A binder that lies across β-strands has to cover nonpolar side chains while accommodating the polar and charged groups among them, which are costly to strip of water. The target here is N-acetylglutamate synthase from Bacteroidota, possibly a single domain of it, and the binder is a 63-residue miniprotein with two helices. All structures and binding changes are model predictions, and experiments might show otherwise.

Target sequence: MNLDQKKFVTSENKNGLSSDETYFQYFQEGTTITGKYKGGSIVKGLIIGKQIEDTNKIELLYQCLTTNGELKAGKSKGIIEKLPNGKLKLKFDWNWLNGDLSGGKSEYIEID

Starting binder: SFESPFGDDDDGEFTDEELEEMARFMIENAERMKESGQIEPEAAEEFMRLAREILEPVLRRMQ

Predicted complex (target, then binder):
């Protein structure tokens, strides 16, 4: 499975900053993942990451500017799932590296 | 669903050069956050190490 040129929205993110108004776009070449996001409490976010070769596992690093002016850095580990309709779902364990150092679980579904 | 957050046009593909630029930008931000006390030094160093690890295959392709 490959994230190249795919777009996602948040379907579940208790205690996180992303919401169903936050849009994600990913790009992928080989195992190298990049992306960007915005919306909701996120003014602008940048993502780099990797897919673990021969698996559905991904690891992401991200940085974002929030609507209250805070710069945040975080990381996620997760998996890519294929839904019955052929779209992808992303499931993560995430955590912030600054601020309150909170973490949680999140899910994202492919749109378009 | 309000307005699209992306322009939808030339935001398509990242070149290897753009990927390197983006990763280095994020590394520099992590370093600045460390220097300003926003991130614990160990966490910032781990972020930068992982970012360089992700960038490594990109740099190899560019050689």
């Amino acid at each position: 499975m490959n994230l190249d040129q795919k777009k996602f929205v948040t379907s579940e993110n208790k205690n996180g900053l992303s919401s169903d108004e936050t849009y994600f776009q990913y790009f992928q070449e080989g195992t190298t993942i990049t992306g960007k996001y915005k919306g909701g409490s996120i003014v602008k976010g940048l993502i780099i990451g990797k897919q673990i070769e021969d698996t559905n596992k991904i690891e992401l690093l991200y940085q974002c500017l929030t609507t209250n002016g805070e710069l945040k850095a975080g990381k996620s580990k997760g998996i890519i799932e294929k839904l019955p309709n052929g779209k992808l779902k992303l499931k993560f364990d995430w955590n912030w590296l600054n601020g309150d150092l909170s973490g949680g679980k999140s899910e994202y579904i492919e749109i378009d | 669903s309000f307005e699209s957050p992306f322009g939808d046009d030339d935001d398509g593909e990242f070149t290897d050069e753009e990927l390197e630029e983006m990763a280095r930008f994020m590394i520099e931000n992590a370093e600045r956050m460390k220097e300003s006390g926003q991130i614990e030094p160990e966490a910032a160093e781990e972020f930068m190490r992982l970012a360089r690890e992700i960038l490594e295959p990109v740099l190899r392709r560019m050689q």

Each step applies a few swaps to the incumbent, the best design so far, and is compared with it. Swapped residues always belong to the binder, and the partners they touch belong to the target.

The first step combines Q38M, at a loop residue that grazes the target's Leu71, Asn98 and Gly99, with F47V, at a second-helix ring resting on Leu61, Gln63 and Leu97. Computed binding goes down sharply. The complex cannot be placed reliably, perhaps because valine is too short to span the ring's partners.

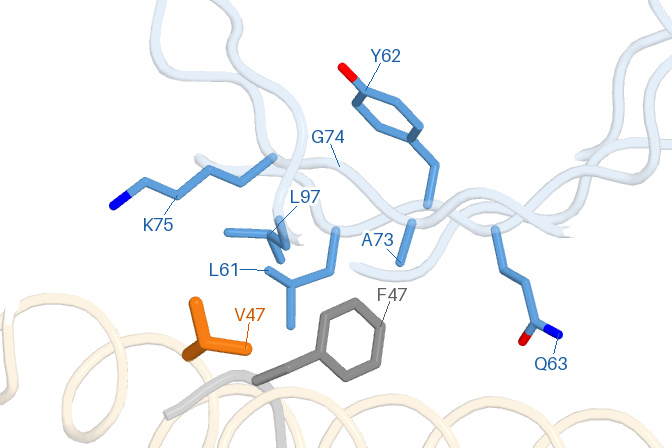
F47V near the target's Leu61, Gln63 and Leu97, with the old side chain gray, the new one orange and target residues blue. These views use one predicted model apiece and draw its polar contacts as dashes; the discussion ignores those that don't recur across predictions.

Next come F6Y and M33V. The binder's loop residue Phe6 lies against the target's Tyr23, Phe24 and Gln25, and its first-helix Met33 reaches Leu71, Lys72, Ala73 and Asn98. Computed binding goes far down, leaving no dependable arrangement. Valine's short reach and poorer helix preference could matter, as could the added hydroxyl.

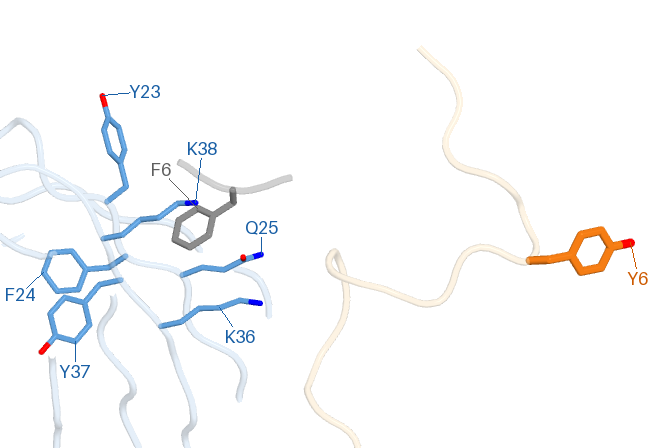
F6Y, laid onto the earlier design's pose, near the target's Tyr23, Phe24 and Gln25.

F47A, L50H and A51L all alter the second helix, where the original residues share the target's Leu61, Ala51 only faintly. There is a large fall in computed binding. With no trustworthy pose, one can only infer that removing a ring and introducing polar histidine spoils a nonpolar cluster.

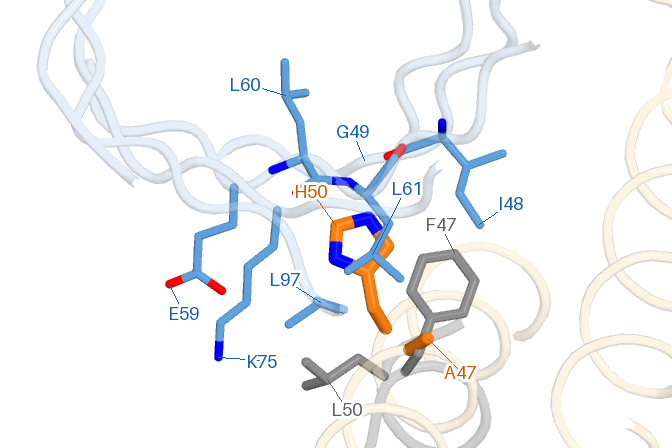
F47A and L50H, laid onto the earlier design's pose, near the target's Ile48, Leu61 and Leu97.

E3L, in the opening loop, and E31R, in the first helix, replace glutamates that have no lasting target partner. Computed binding goes up, and this variant becomes the incumbent. Neither new residue settles on the target, and a hydrogen bond from binder Glu13 to target Gln5 disappears, so contacts do not explain the gain. Reducing the binder's considerable negative charge may help.

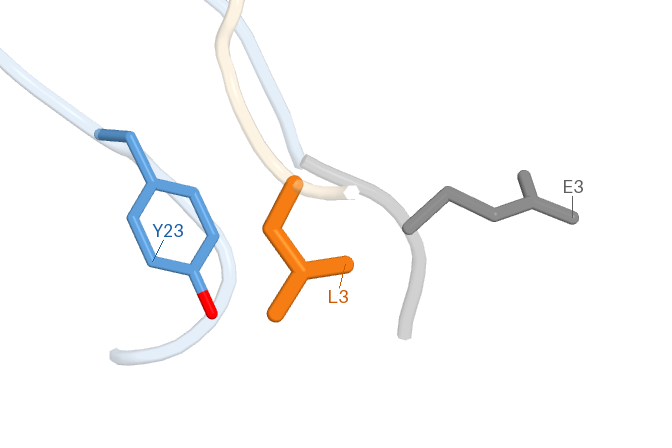
E3L, with the target's Tyr23.

The following step pairs F14L with M26W. Loop residue Phe14 covers the target's Phe27, Thr34 and Lys36; first-helix Met26 sits among Leu46, Ile48, Tyr62 and Gln63, its backbone hydrogen-bonded to Gln63. Computed binding goes down steeply, and the docking becomes uncertain. Rigid, bulky tryptophan may not fit where flexible methionine does, although either swap could contribute.

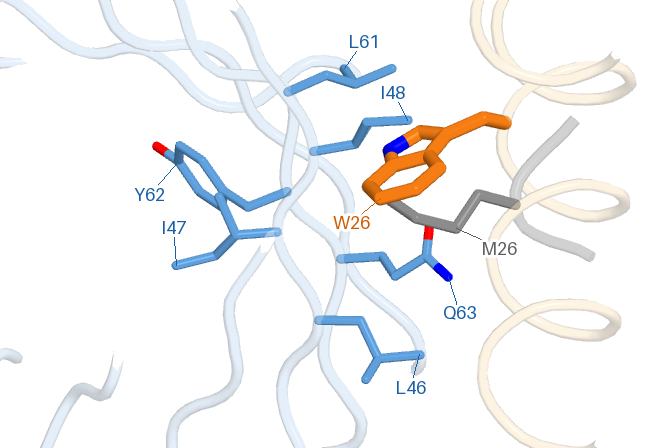
M26W among the target's Leu46, Ile48, Tyr62 and Gln63.

M22E and N29L change the first helix, where Met22 touches the target's Thr34 and Leu46, and Asn29 hydrogen-bonds to Gln63 and meets Leu71. The result is a large drop in computed binding. The binder shifts: Glu22 keeps Leu46 and bonds to Gln63, Leu29 only brushes Ala73, and binder Phe25 and Met26 leave Leu46. A carboxylate on this nonpolar patch is a plausible cause.

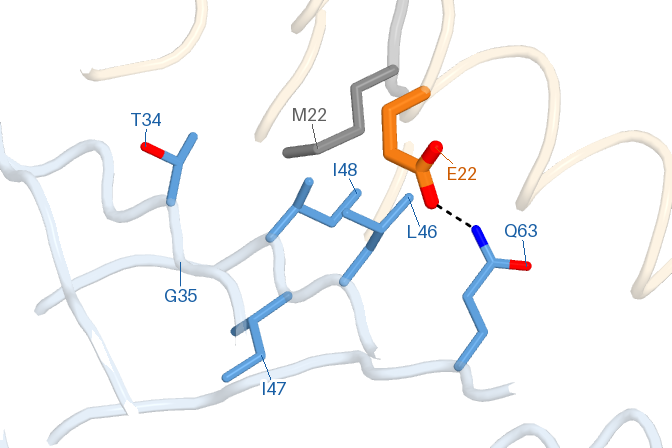
M22E near the target's Thr34, Leu46 and Gln63.

L19M replaces a first-helix contact with the target's Thr34, while F47L replaces the ring on Leu61, Gln63 and Leu97. Computed binding goes down heavily, and no convincing complex emerges. Leucine preserves nonpolar character, so the missing ingredient may be a broad aromatic face, though L19M could share responsibility.

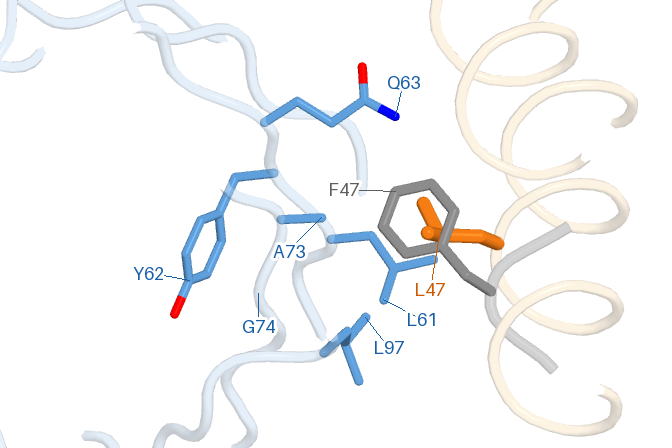
F47L near the target's Leu61, Gln63 and Leu97.

In the next step, L3Y changes a residue with no regular partner, and N29E changes the one contacting the target's Gln63 and Leu71. Computed binding goes a long way down. Neither replacement holds a target contact. Losing the Gln63 hydrogen bond without compensation may be the cost in this setting.

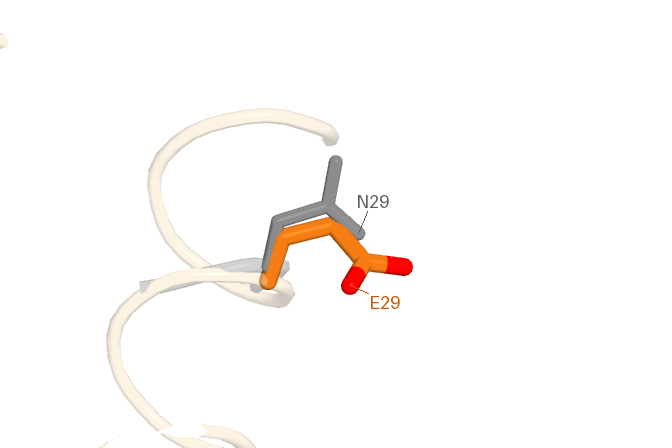
N29E, with the old binder laid onto the new pose and no target residue close enough to draw.

E13G removes a loop side chain that touches the target's Phe27 near the like-charged Asp4 and Glu29; M26A shortens the residue amid Leu46, Ile48, Tyr62 and Gln63. Computed binding goes down sharply, with the binder's position unresolved. Any relief of repulsion is probably outweighed by a cavity at position 26 or a floppier loop.

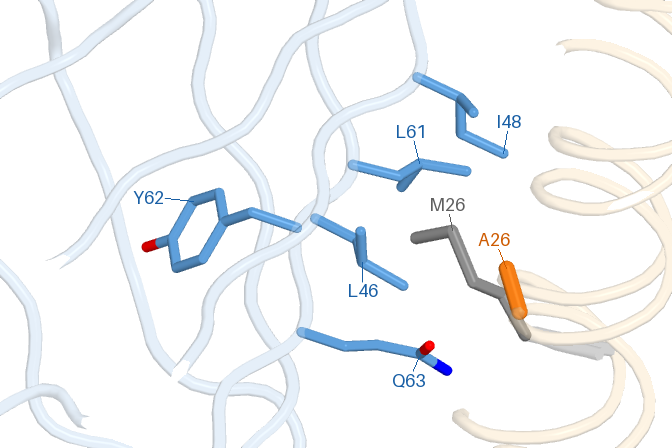
M26A near the target's Leu46, Ile48 and Gln63.

A23V enlarges a first-helix residue that skims the target's Ile48, and I54V trims a second-helix residue on Ile48, Gly49 and Leu61. Computed binding goes up, and both swaps are kept. Val23 still only skims Ile48, while Val54 meets Thr32 and Ile48. Binder Met26 gains the target's Ile47 and binder Phe47 gains Tyr62, suggesting that the redistributed bulk seats the helices better.

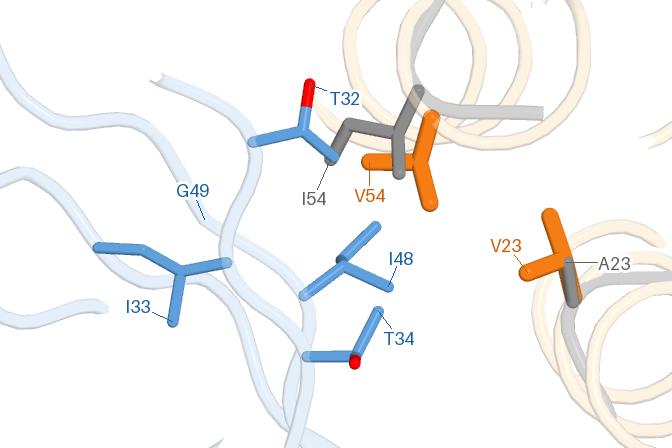
I54V and A23V, with the old binder laid onto the new pose, near the target's Thr32, Ile48 and Gly49.

P5F, F14P and L19V follow. Loop residue Pro5 touches the target's Tyr23, Phe14 touches Phe27 and Lys36, and Leu19 touches Thr34. Computed binding goes up, making this the incumbent. Phe5 lies on Leu46, while Pro14 retains Phe27 and Val19 retains Thr34. The binder's Leu3 gains the target's Leu65, and its Phe6 gains Lys36 and Lys44. The rearranged loop seems to cover more nonpolar surface, though no single swap can take the credit.

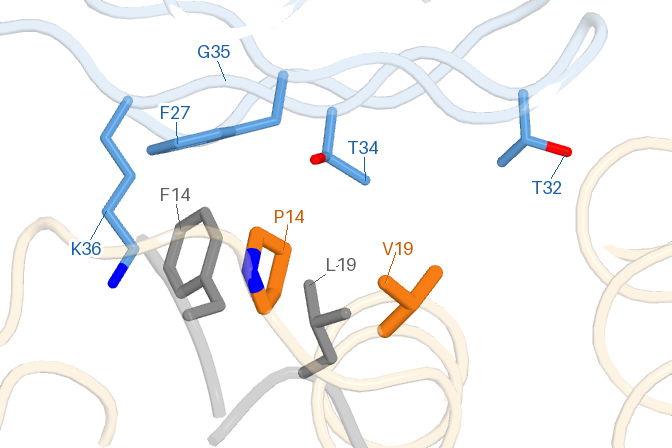
F14P and L19V near the target's Phe27, Thr34 and Lys36.

N29E, M33Q and F47Y are then combined. Asn29 bonds to the target's Gln63, Met33 touches Leu71, Ala73 and Asn98, and Phe47 covers Leu61, Gln63 and Leu97. Computed binding holds about level, so the incumbent stays. Glu29 leans on Gln63 and Leu71, and Gln33 hydrogen-bonds to Asn98 and the Leu71 backbone. Tyr47 preserves the ring and bonds to Gln63 and the Tyr62 backbone. These bonds may offset what is lost; evidently Glu29 is tolerable in some company.

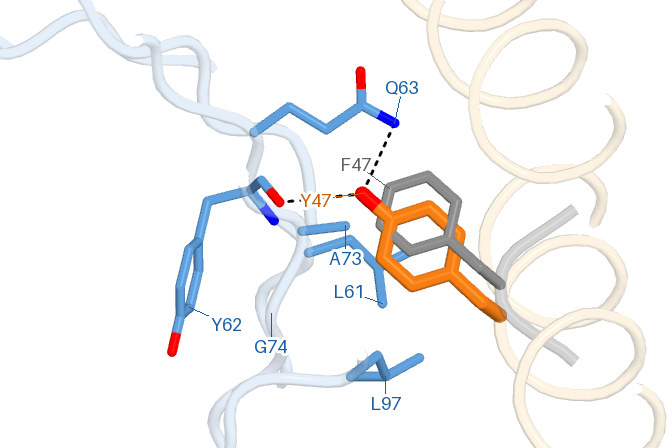
F47Y near the target's Leu61, Tyr62, Gln63 and Leu97.

F6T replaces a ring now spanning the target's Lys36, Lys44, Gly45 and Leu46, and M33H replaces the contact with Leu71, Ala73 and Asn98. Computed binding goes down. Thr6 retains only Lys44 and Leu46; His33 keeps just Leu71, bonding to its backbone. Reduced coverage at both sites is the likely reason.

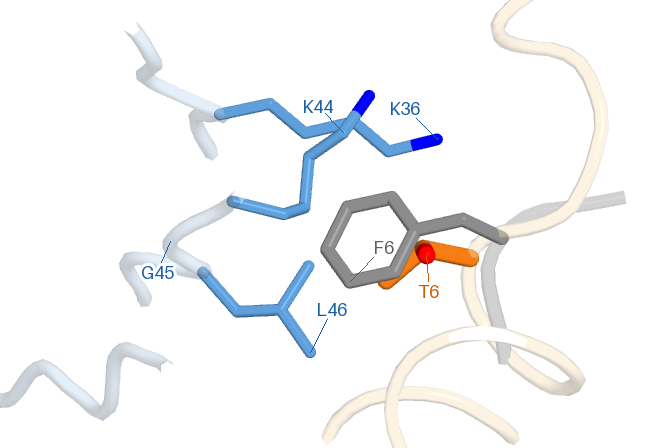
F6T near the target's Lys36, Lys44, Gly45 and Leu46.

M22D and V23A alter neighbors that both now touch the target's Ile48, with Met22 also on Thr34 and Leu46. A steep decline in computed binding follows. Asp22 keeps only Leu46, Ala23 has no stable partner, and the binder shifts, its Phe2 leaving the target's Lys44, Leu46 and Gln63. As with glutamate, an acid at position 22 appears poorly suited to this surface.

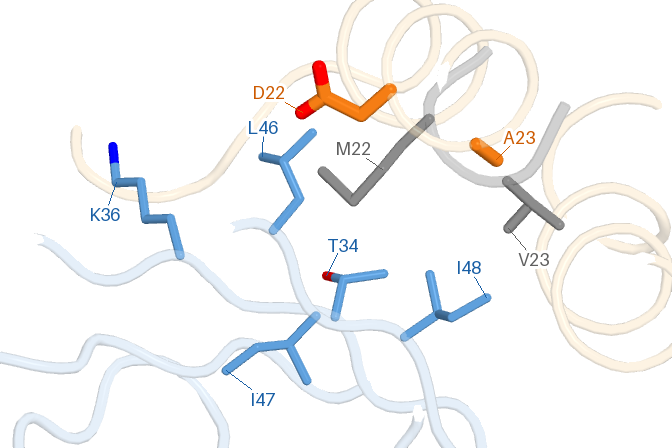
M22D and V23A near the target's Thr34, Leu46 and Ile48.

A43N and V58I enlarge second-helix residues that lightly touch the target's Leu97 and Thr32, respectively. Computed binding is essentially unchanged, and neither swap is retained. Asn43 bonds to the Leu97 backbone and Ile58 rests on Thr32, but binder Met33 loses Ala73 and Asn98. Peripheral gains and losses may cancel.

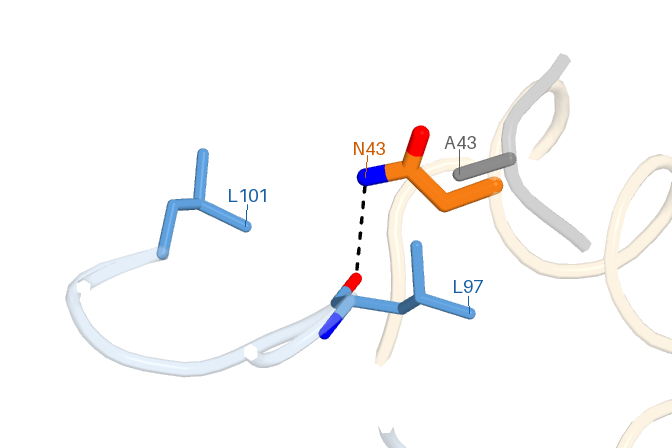
A43N beside the target's Leu97 and Leu101.

A30I changes a first-helix residue grazing the target's Gln63, and E40R changes a loop residue without a consistent partner. Computed binding stays much the same, as does the incumbent. Ile30 brushes Gln63 and Ala73, and Arg40 brushes Leu101, contacts probably too slight to matter.

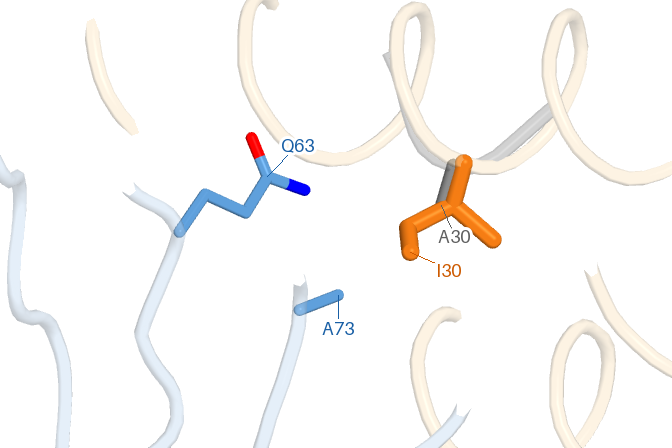
A30I near the target's Gln63 and Ala73.

V23P, A30R and A51G all fall in helices. Val23 rests on the target's Ile48, Ala30 skims Gln63, and Ala51 skims Ile48 and Leu61. Computed binding goes far down, and the complex is ill defined. Proline and glycine both tend to destabilize helices, so the fold itself may suffer.

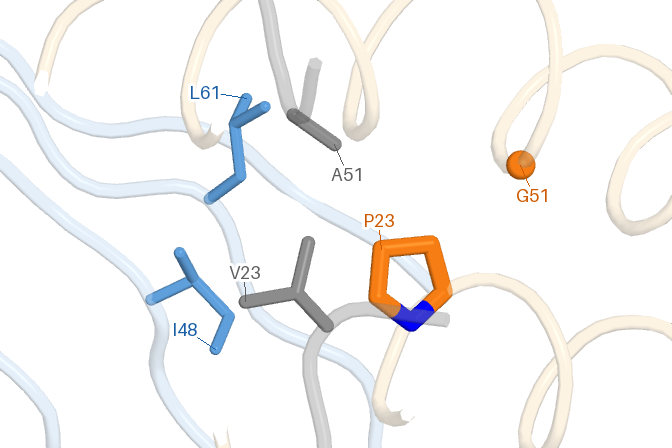
V23P and A51G near the target's Ile48 and Leu61.

P14L replaces the contact with the target's Phe27, and M26H replaces the methionine among Leu46, Ile48, Tyr62 and Gln63. Computed binding goes down. Leu14 keeps Phe27, and His26 keeps methionine's partners while adding Ile47 and a hydrogen bond to the Leu46 backbone. Contacts alone do not account for the decline; burying a polar ring or losing proline's rigidity might.

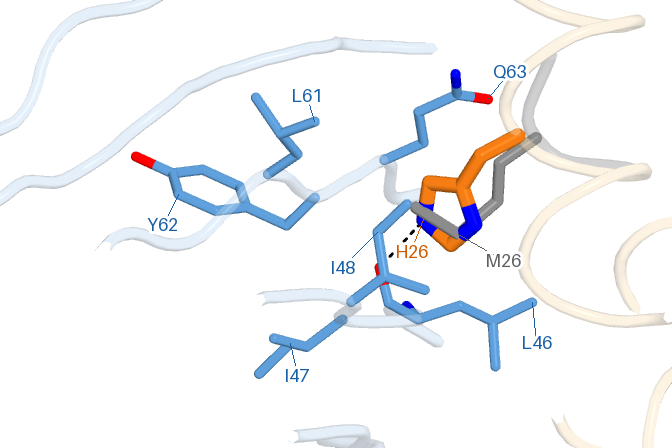
M26H among the target's Leu46, Ile47, Ile48, Tyr62 and Gln63.

L3F, D11Y and F47Y come next. Leu3 touches the target's Lys44 and Leu65, loop residue Asp11 grazes Phe27, and Phe47 covers Leu61, Gln63 and Leu97. Computed binding shows no clear change, and the incumbent stands. Phe3 keeps Leu65, Tyr11 finds no partner, and Tyr47 again bonds to Gln63 and the Tyr62 backbone. Binder Phe2 loses Lys44, Leu46 and Gln63, possibly cancelling any benefit.

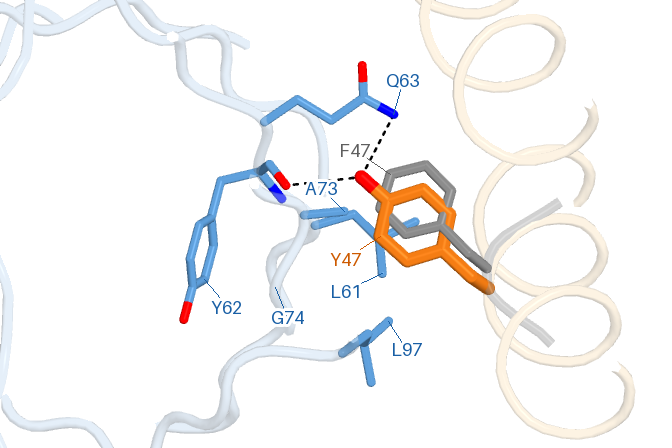
F47Y with the target's Leu61, Tyr62, Gln63 and Leu97.

The best design overall carries E3L, P5F, F14P, L19V, A23V, E31R and I54V. Its computed binding is far above that of the start, and its interface is confidently predicted.

Final binder: SFLSFFGDDDDGEPTDEEVEEMVRFMIENARRMKESGQIEPEAAEEFMRLAREVLEPVLRRMQ

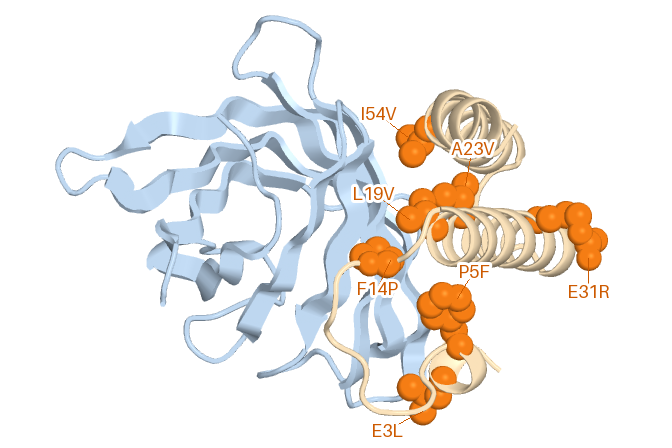
The final complex, with the target pale blue, the binder pale orange and side chains that differ from the start as orange spheres.

The predictions favor broad nonpolar coverage of the target's Leu46, Ile48 and Leu61, with hydrogen bonding to Gln63, although every swap was tested alongside others. On the binder, they favor flexible, nonpolar methionine at 22 and 26, and an aromatic ring, phenylalanine or tyrosine, at 47. Position 33 suits a long, unbranched side chain, and Asn29 offers a polar partner for Gln63. The opening loop does well with Phe2, Leu3, Phe5 and Phe6 spread over the target's Lys44, Leu46 and Leu65, supported by Pro14 and compact valines at 19, 23 and 54. The same predictions argue against acids at 22, tiny, bulky or polar replacements at 26, aliphatic residues at 47, and proline or glycine within the helices. Extra contacts at the rim bring little computed benefit.